Reading the interface of a minibinder against Candida albicans GPX3

This site on GPX3, a glutathione peroxidase-like peroxiredoxin from Candida albicans, is built mostly from loops that mix hydrophobic side chains, charges and exposed backbone. Our 77-residue helical minibinder has to cover the greasy parts without stranding the polar groups between them. All structures here are modeled, so read every effect on binding as a prediction, not a measurement.

Target: MGNELLSTARIYTFKIPDAYNNVIDFDQFKNKVILIVNVASLCGFTPQYKELQLLYEKYHERGLEILGFPCNQFGNQEPLQEEEIVESCRRNFGVSFPIMKKTKVNIDCDGHESELYKYLKSEKPGEVGFKGVRWNFEKFIVNRKGEVVARFNSLITPLQLEGFIEQLLSE

Starting binder: GLSLDEIEDYLLRMQREMYIYDMDYFERTRREKLREASGRADARRISRLYSELREEFTESYEEMMREIREYMRKRRQ

Predicted complex (target, then binder):
């Protein structure tokens, strides 16, 4: 019962297109640690792409998945189309982890919001229940059982998360 | 624990720190683009573009600050 329920956790029910419109079925991430990060090509935090890629290279074979979600909601810092986003981050930072389709991580004026991000925020709300993602390069981490276990703002760099990721991979 | 006033102050200070970090990068990028400009007309075009981008960037930050303050105001009620 318990392990069976965790293997069917809500996170594994998502089916979301990547930047090339290929559907990524989150069911494939069972028993992996997932680092989910909203990204923007023109943001001052873009050097974090390099750190994310270093983590991916080091830990992907041990069960780390990284998903980058382009988002234009903070400072209009992601104006590019998806194909240009992928080309840019690959050329500039050597990114090889999946870049997803451009996403609304907070509800916009038309009421649109990613169902994935609505879920992540409900599982890890911010201080005193302030749920909104606050800027580019905010991170959510999902453990091997599909539980959303942590959320980190833009100022926490990917390499600062290495020890935590190592711990989760060993569980 | 922390009072609601202390939590709000913390959230707003973190938001300001993110803004300062991001703005520093924006200004370095603007200066680099101006150094690469091919003449005065190109430099004026770049300067105007970055002025418009700065306005959008700063408004987005201010909007997030307003959202935090409004949430905390409601939380106190």
């Amino acid at each position: 019962m318990g392990n069976e329920l965790l293997s069917t956790a809500r996170i594994y029910t998502f089916k979301i297109p990547d930047a090339y419109n290929n559907v990524i079925d989150f069911d494939q991430f069972k028993n992996k640690v997932i680092l989910i990060v909203n990204v923007a090509s023109l943001c001052g935090f873009t050097p974090q792409y390099k750190e994310l890629q270093l983590l991916y290279e080091k830990y992907h074979e041990r069960g780390l998945e990284i998903l980058g979600f382009p988002c234009n909601q903070f400072g209009n810092q992601e104006p590019l189309q998806e194909e240009e986003i992928v080309e840019s981050c690959r050329r500039n930072f050597g990114v090889s982890f999946p870049i997803m389709k451009k996403t609304k991580v907070n509800i916009d004026c038309d009421g649109h919001e990613s169902e994935l991000y609505k879920y992540l925020k409900s599982e890890k709300p911010g201080e005193v229940g302030f749920k909104g993602v606050r800027w580019n390069f905010e991170k959510f981490i999902v453990n091997r059982k599909g539980e959303v276990v942590a959320r980190f703002n833009s100022l926490i760099t990917p390499l600062q998360l290495e020890g935590f990721i190592e711990q989760l991979l060993s569980e | 624990g922390l009072s609601l006033d202390e939590i709000e102050d913390y959230l707003l200070r973190m938001q300001r720190e993110m803004y300062i970090y991001d703005m520093d990068y924006f200004e370095r990028t603007r200066r680099e683009k101006l150094r690469e400009a091919s003449g005065r007309a190109d430099a004026r075009r770049i300067s105007r573009l970055y002025s418009e981008l700065r306005e959008e960037f700063t408004e987005s930050y201010e909007e997030m600050m307003r959202e935090i303050r409004e949430y905390m105001r409601k939380r106190r009620q």

Each candidate is made from, and compared with, the parent sequence, meaning the best design so far. Mutations are always in the binder.

We begin with S60M and M64S in helix 2. S60 hydrogen-bonds to the target's G75 backbone, while M64 lies against target F74, F130 and R134. Given both mutations, the variant is expected to fall far short of the parent sequence. M60 touches target F74, G75 and N76 without that bond, and S64 hardly reaches the target. Either loss could be responsible.

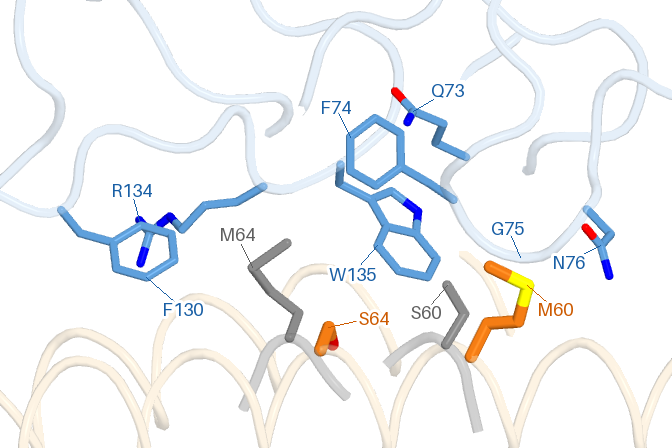
S60M and M64S near target F74, G75 and F130, with old side chains gray, new ones orange and target residues blue. The close-ups each come from a single predicted structure, whose polar contacts are dashed; the discussion ignores those that don't recur across predictions.

Q15Y and Y71M replace backbone hydrogen-bond partners: Q15 for target R134, Y71 for target V128 and G129. This form is predicted to grip much less tightly. Y15 keeps its bond, but M71 retains only contact with target F130. Losing the tyrosine hydroxyl plausibly hurts, though Q15Y may contribute.

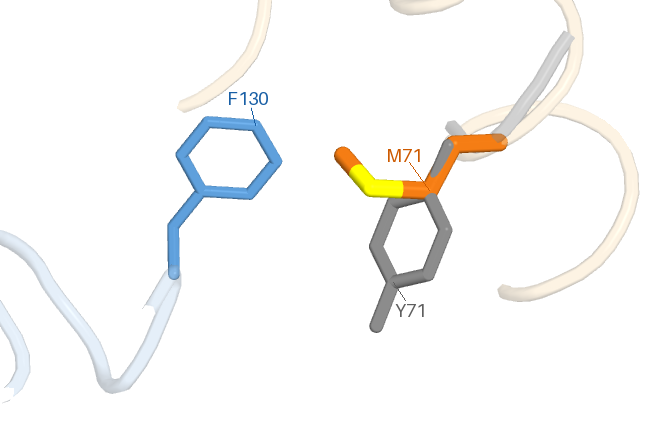
Y71M beside target F130, with the old binder overlaid on the new pose.

Next come I7Q and E56K. I7 rests on target V128, and E56 grazes target G75 and N76. The binder bearing both is predicted to stick better, and it becomes the parent sequence. Q7 still meets target V128, now joined by binder L11, while K56 skims target N76. These small shifts do not clearly explain the gain.

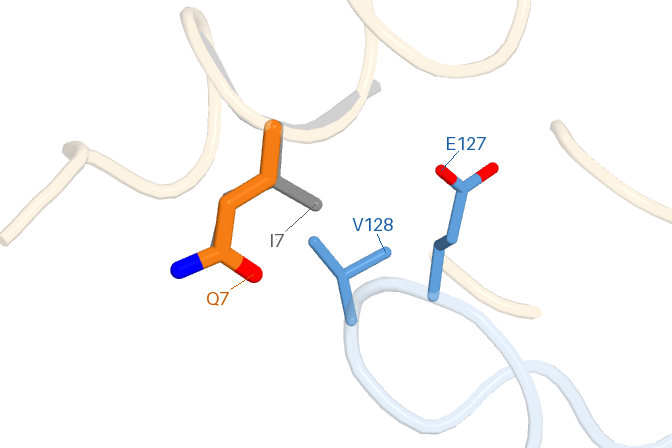
I7Q beside target E127 and V128.

D22N and Y25W alter helix 1, where D22 hydrogen-bonds to the target's G44 backbone, Q77 and W135, and Y25 covers target C43 and G44. Carrying both, the binder forms a weaker modeled interaction. W25 adds target L42, but N22 keeps only the backbone bond. An amide probably cannot replace the carboxylate as an acceptor here, although the mutations are not separated.

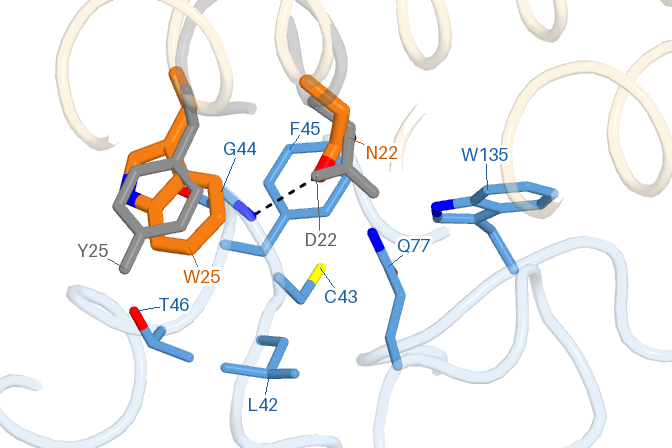
D22N and Y25W near target L42, G44, Q77 and W135.

M14W and R75V change a methionine that brushes target R134, N153 and L155, and an arginine bonded to the target's V128 backbone. The variant is expected to fall short of the parent sequence. W14 settles against target N153 and L155, but V75 has no lasting contact, so the lost bond may outweigh the added packing.

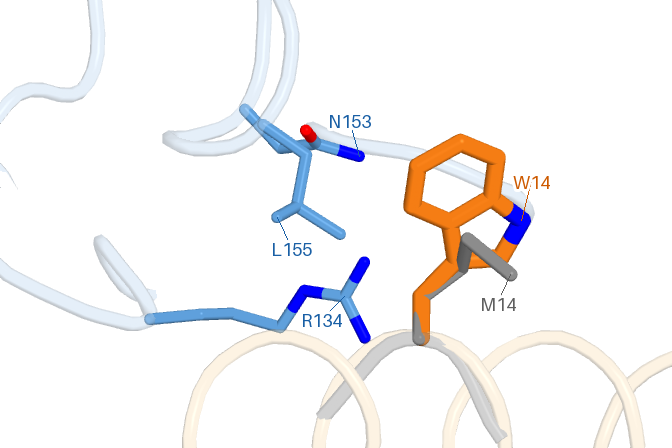
M14W among target R134, N153 and L155.

L11N changes a helix 1 leucine that leans on target E127 and V128. This form is predicted to grip far less tightly. N11 hydrogen-bonds to target R134 but gives up the packing, and binder Y71 loses its bond to target V128. The position seems to need nonpolar bulk.

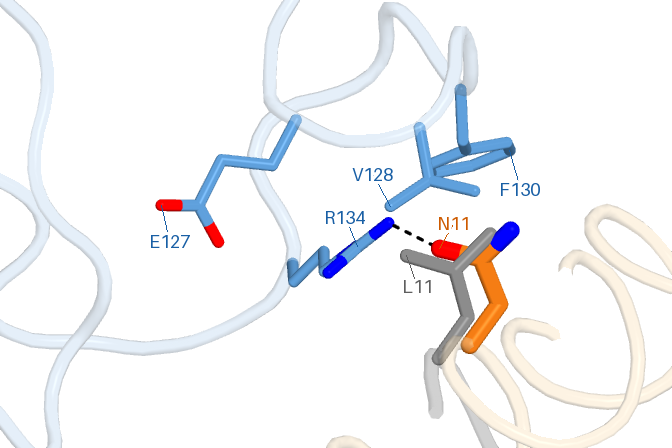
L11N near target E127, V128 and R134.

M14E puts an acid in place of the methionine loosely touching target R134, N153 and L155. In the model this binder sticks slightly better, and the mutation is kept. E14 forms a salt bridge with target R134 and a hydrogen bond to target N153. Repulsion from nearby target E127 may limit the benefit.

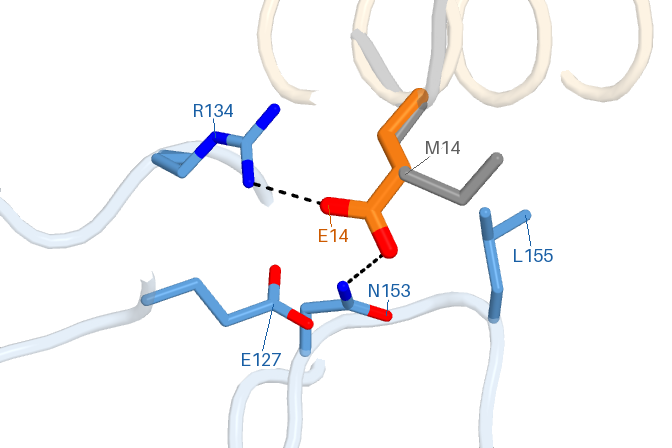
M14E among target E127, R134, N153 and L155.

E17F and S60R replace a glutamate resting on target L155 and the serine bonded to target G75. The computed interaction roughly matches that of the parent sequence, which stays. F17 still meets target L155, and R60 bonds to the target's Q73 backbone, perhaps an even trade of one backbone partner for another.

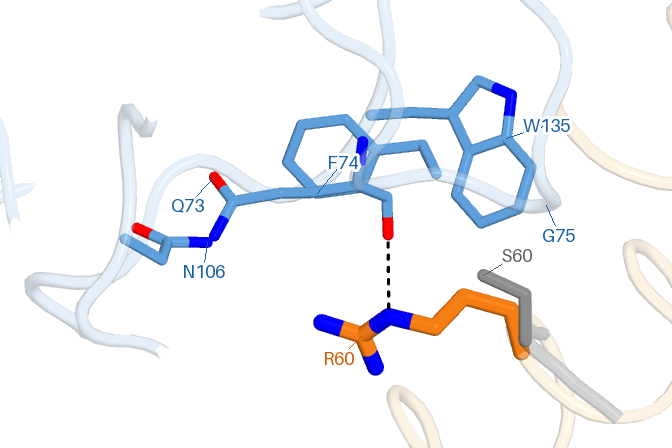
S60R near target Q73, F74, G75 and W135.

Y21I removes a helix 1 ring lying over target G44 and F45. The variant is expected to about equal the parent sequence and is not kept. I21 holds on to target F45 alone, which suggests that the full ring is dispensable.

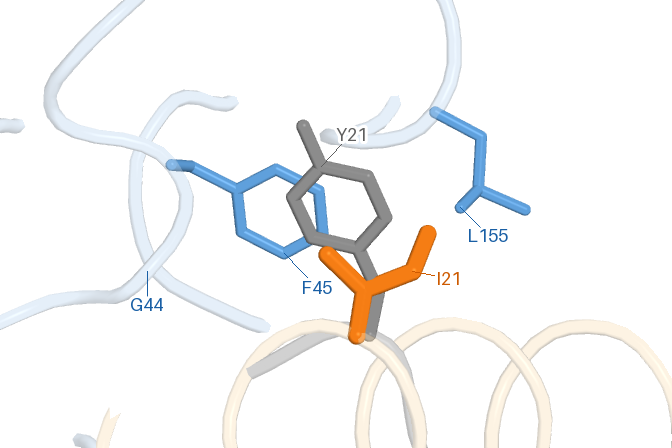
Y21I beside target G44 and F45.

In Q7W with I68V, the old residues touch target V128 and F130, respectively. This form is predicted to grip less tightly. W7 spreads over target E127 and V128 as binder L11 loses both, and V68 still reaches target F130. The tryptophan may displace a useful neighbor, or the shorter valine may pack less well.

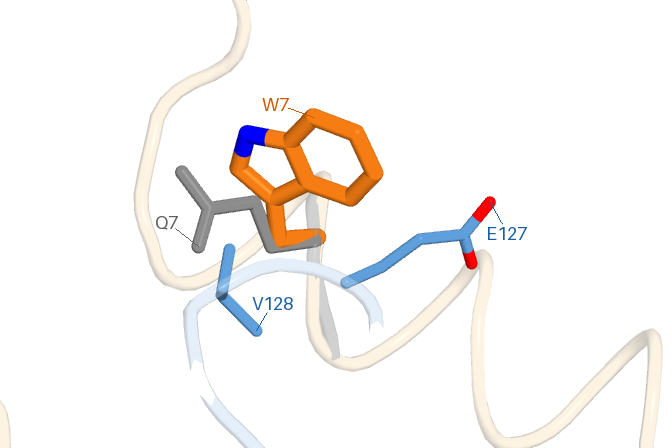
Q7W beside target E127 and V128.

Y21F and Y25T swap the tyrosines covering target C43, G44 and F45. The binder bearing them is expected to stick about as well as the parent sequence, which is retained. F21 keeps the same partners and T25 touches only target G44, so neither phenol appears essential.

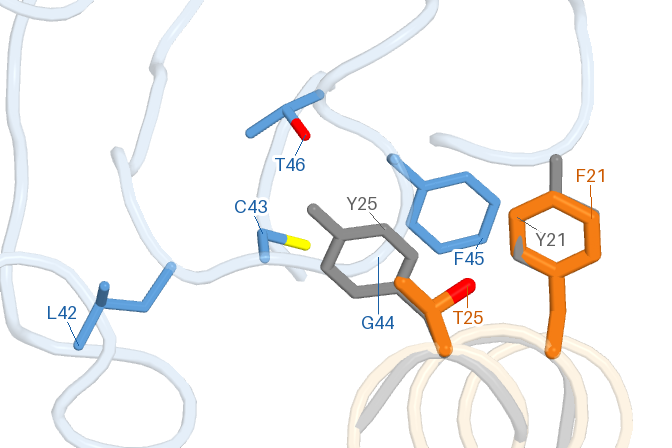
Y21F and Y25T along target C43, G44 and F45.

M18F accompanies Y21I. M18 nestles among target F45, N153, S154 and L155, with Y21 over target G44 and F45. The modeled interaction is about as strong as before, and neither mutation is kept. F18 adds target R134 and W135, but binder Q15 loses a bond to that arginine, possibly canceling the gain.

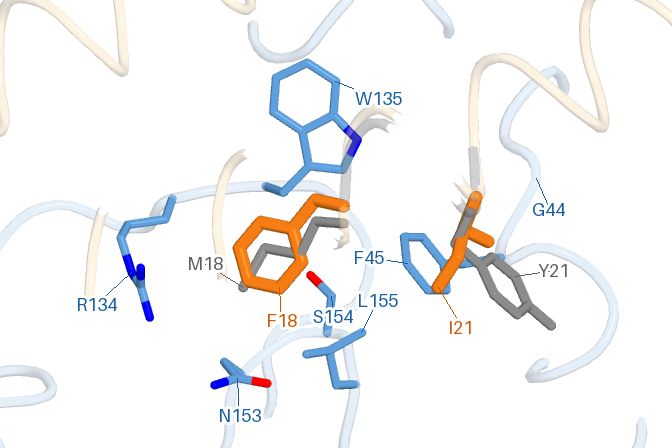
M18F and Y21I near target F45, R134, W135 and L155.

Y19F with Y21I changes a tyrosine lacking persistent target contact and the one over target G44 and F45. The variant is expected to bind much like the parent sequence, which stands. F19 makes no lasting contact either, which probably explains its indifference, and I21 again meets target F45.

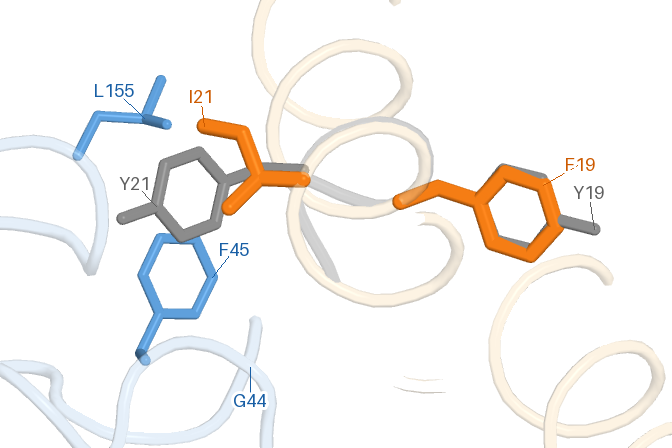
The Y21I and Y19F candidate, with target G44, F45 and L155.

R75K exchanges the helix 2 arginine bonded to the target's V128 backbone. This form is predicted to grip about as tightly and is set aside. Lysine makes the same bond, so either long, basic donor seems to serve.

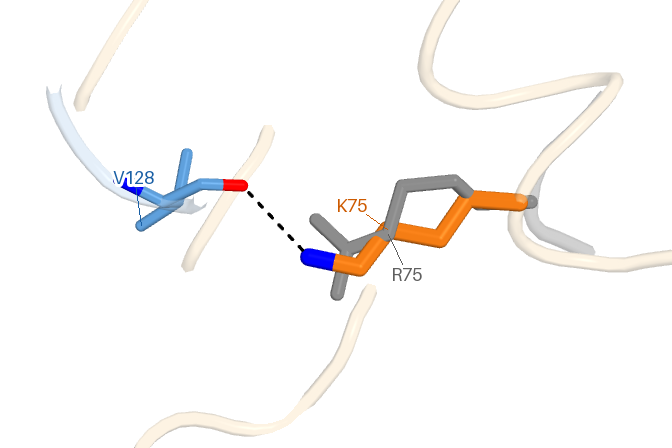
R75K beside target V128.

Q15Y now comes with K56H. Q15 bonds to both backbone and side chain of target R134, and K56 rests on target N76. This binder is expected to stick worse. H56 gains a bond to target N76, while Y15 lies against target R134 and W135 without hydrogen bonding. Both candidates containing Y15 lose ground, hinting that glutamine fits better, though neither isolates it.

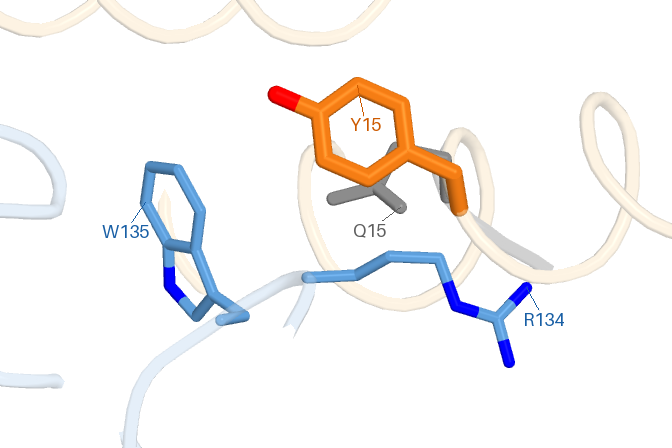
Q15Y beside target R134 and W135.

L11W and K56Q replace the leucine against target E127, V128 and R134 and the lysine on target N76. The computed interaction is far weaker. Q56 bonds to target N76, and W11 trades target E127 for F130, while binder Y10 also loses hold of that glutamate. Taken with L11N, this suggests that position 11 needs a particular size as well as hydrophobicity.

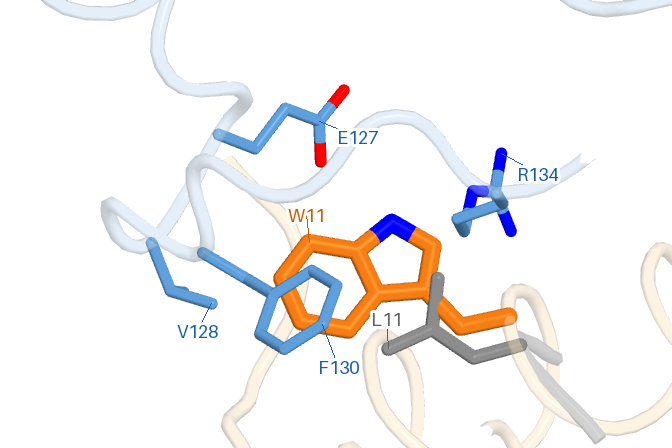
L11W among target E127, V128, F130 and R134.

F57T and R75K change a helix 2 ring lying on target Q77 and W135 and the arginine bonded to target V128. The variant is expected to surpass the parent sequence, and both mutations carry forward. T57 hydrogen-bonds to target Q77 while still touching W135, and K75 preserves its backbone bond. Since R75K alone is neutral, threonine probably supplies the gain by giving the target's amide a polar partner.

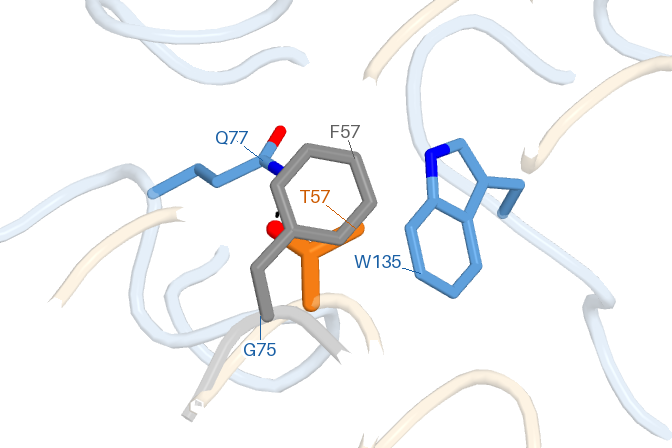
F57T near target G75, Q77 and W135.

Y21T shrinks the tyrosine over target G44 and F45. This form is predicted to grip about as tightly and is not adopted. T21 reaches both residues, so a small side chain apparently suffices.

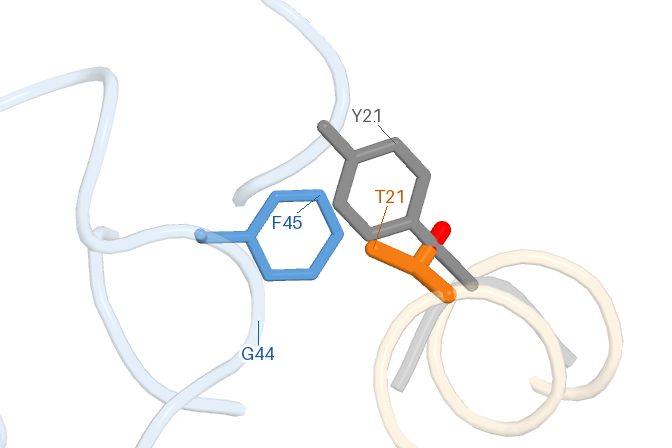
Y21T beside target G44 and F45.

L11Q and L53Y replace leucines, the first against target E127, V128 and R134, the second against target L42. This binder is expected to stick worse than the parent sequence. Y53 keeps its partner, but Q11 only skims the target and binder Y10 lets go of target E127. Lost packing at position 11 is again the likelier cause.

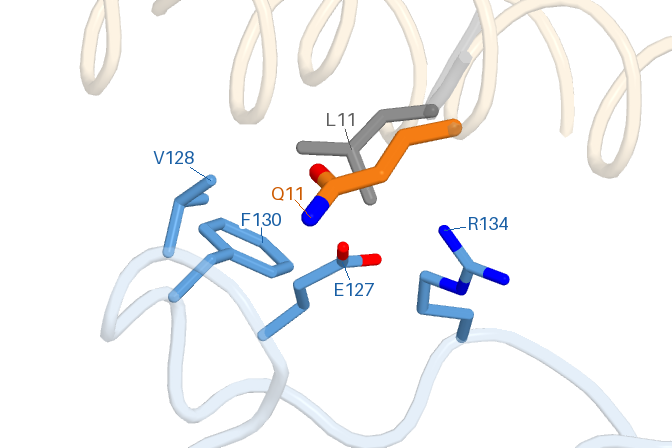
L11Q near target E127, V128, F130 and R134.

The best design overall carries I7Q, M14E, E56K, F57T and R75K, and is predicted to bind far better than the start, with a confidently modeled interface.

Final binder: GLSLDEQEDYLLREQREMYIYDMDYFERTRREKLREASGRADARRISRLYSELREKTTESYEEMMREIREYMRKKRQ

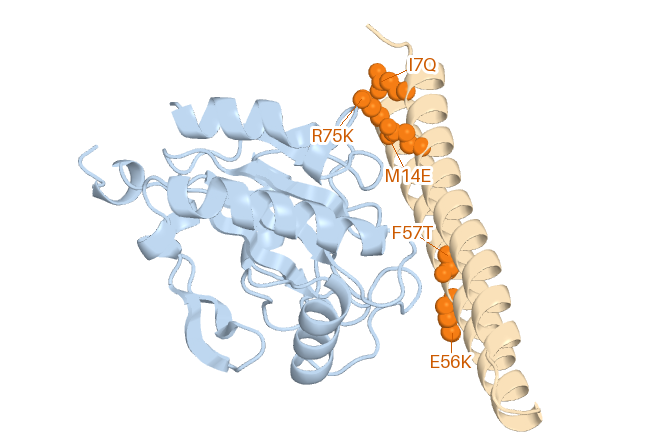
The final complex, with the target pale blue, the binder pale orange and side chains that differ from the start as orange spheres.

So what does this target want? On binder helix 1, the predictions favor a medium-sized hydrophobe, leucine, at 11 and, modestly, glutamate at 14 facing target R134. Paired mutations also point to keeping glutamine at 15 for that arginine and aspartate at 22 for target G44, Q77 and W135. On helix 2, they favor threonine at 57 and a basic donor at 75, and less directly methionine at 64 and tyrosine at 71 around target F130.

Binder position 21 tolerates aromatic, aliphatic and small polar side chains, and 18 appears to accept methionine or phenylalanine. The predictions argue against polar or oversized residues at 11, against giving up hydrogen bonds to the target's loop backbone, and against adding large rings simply to touch more surface.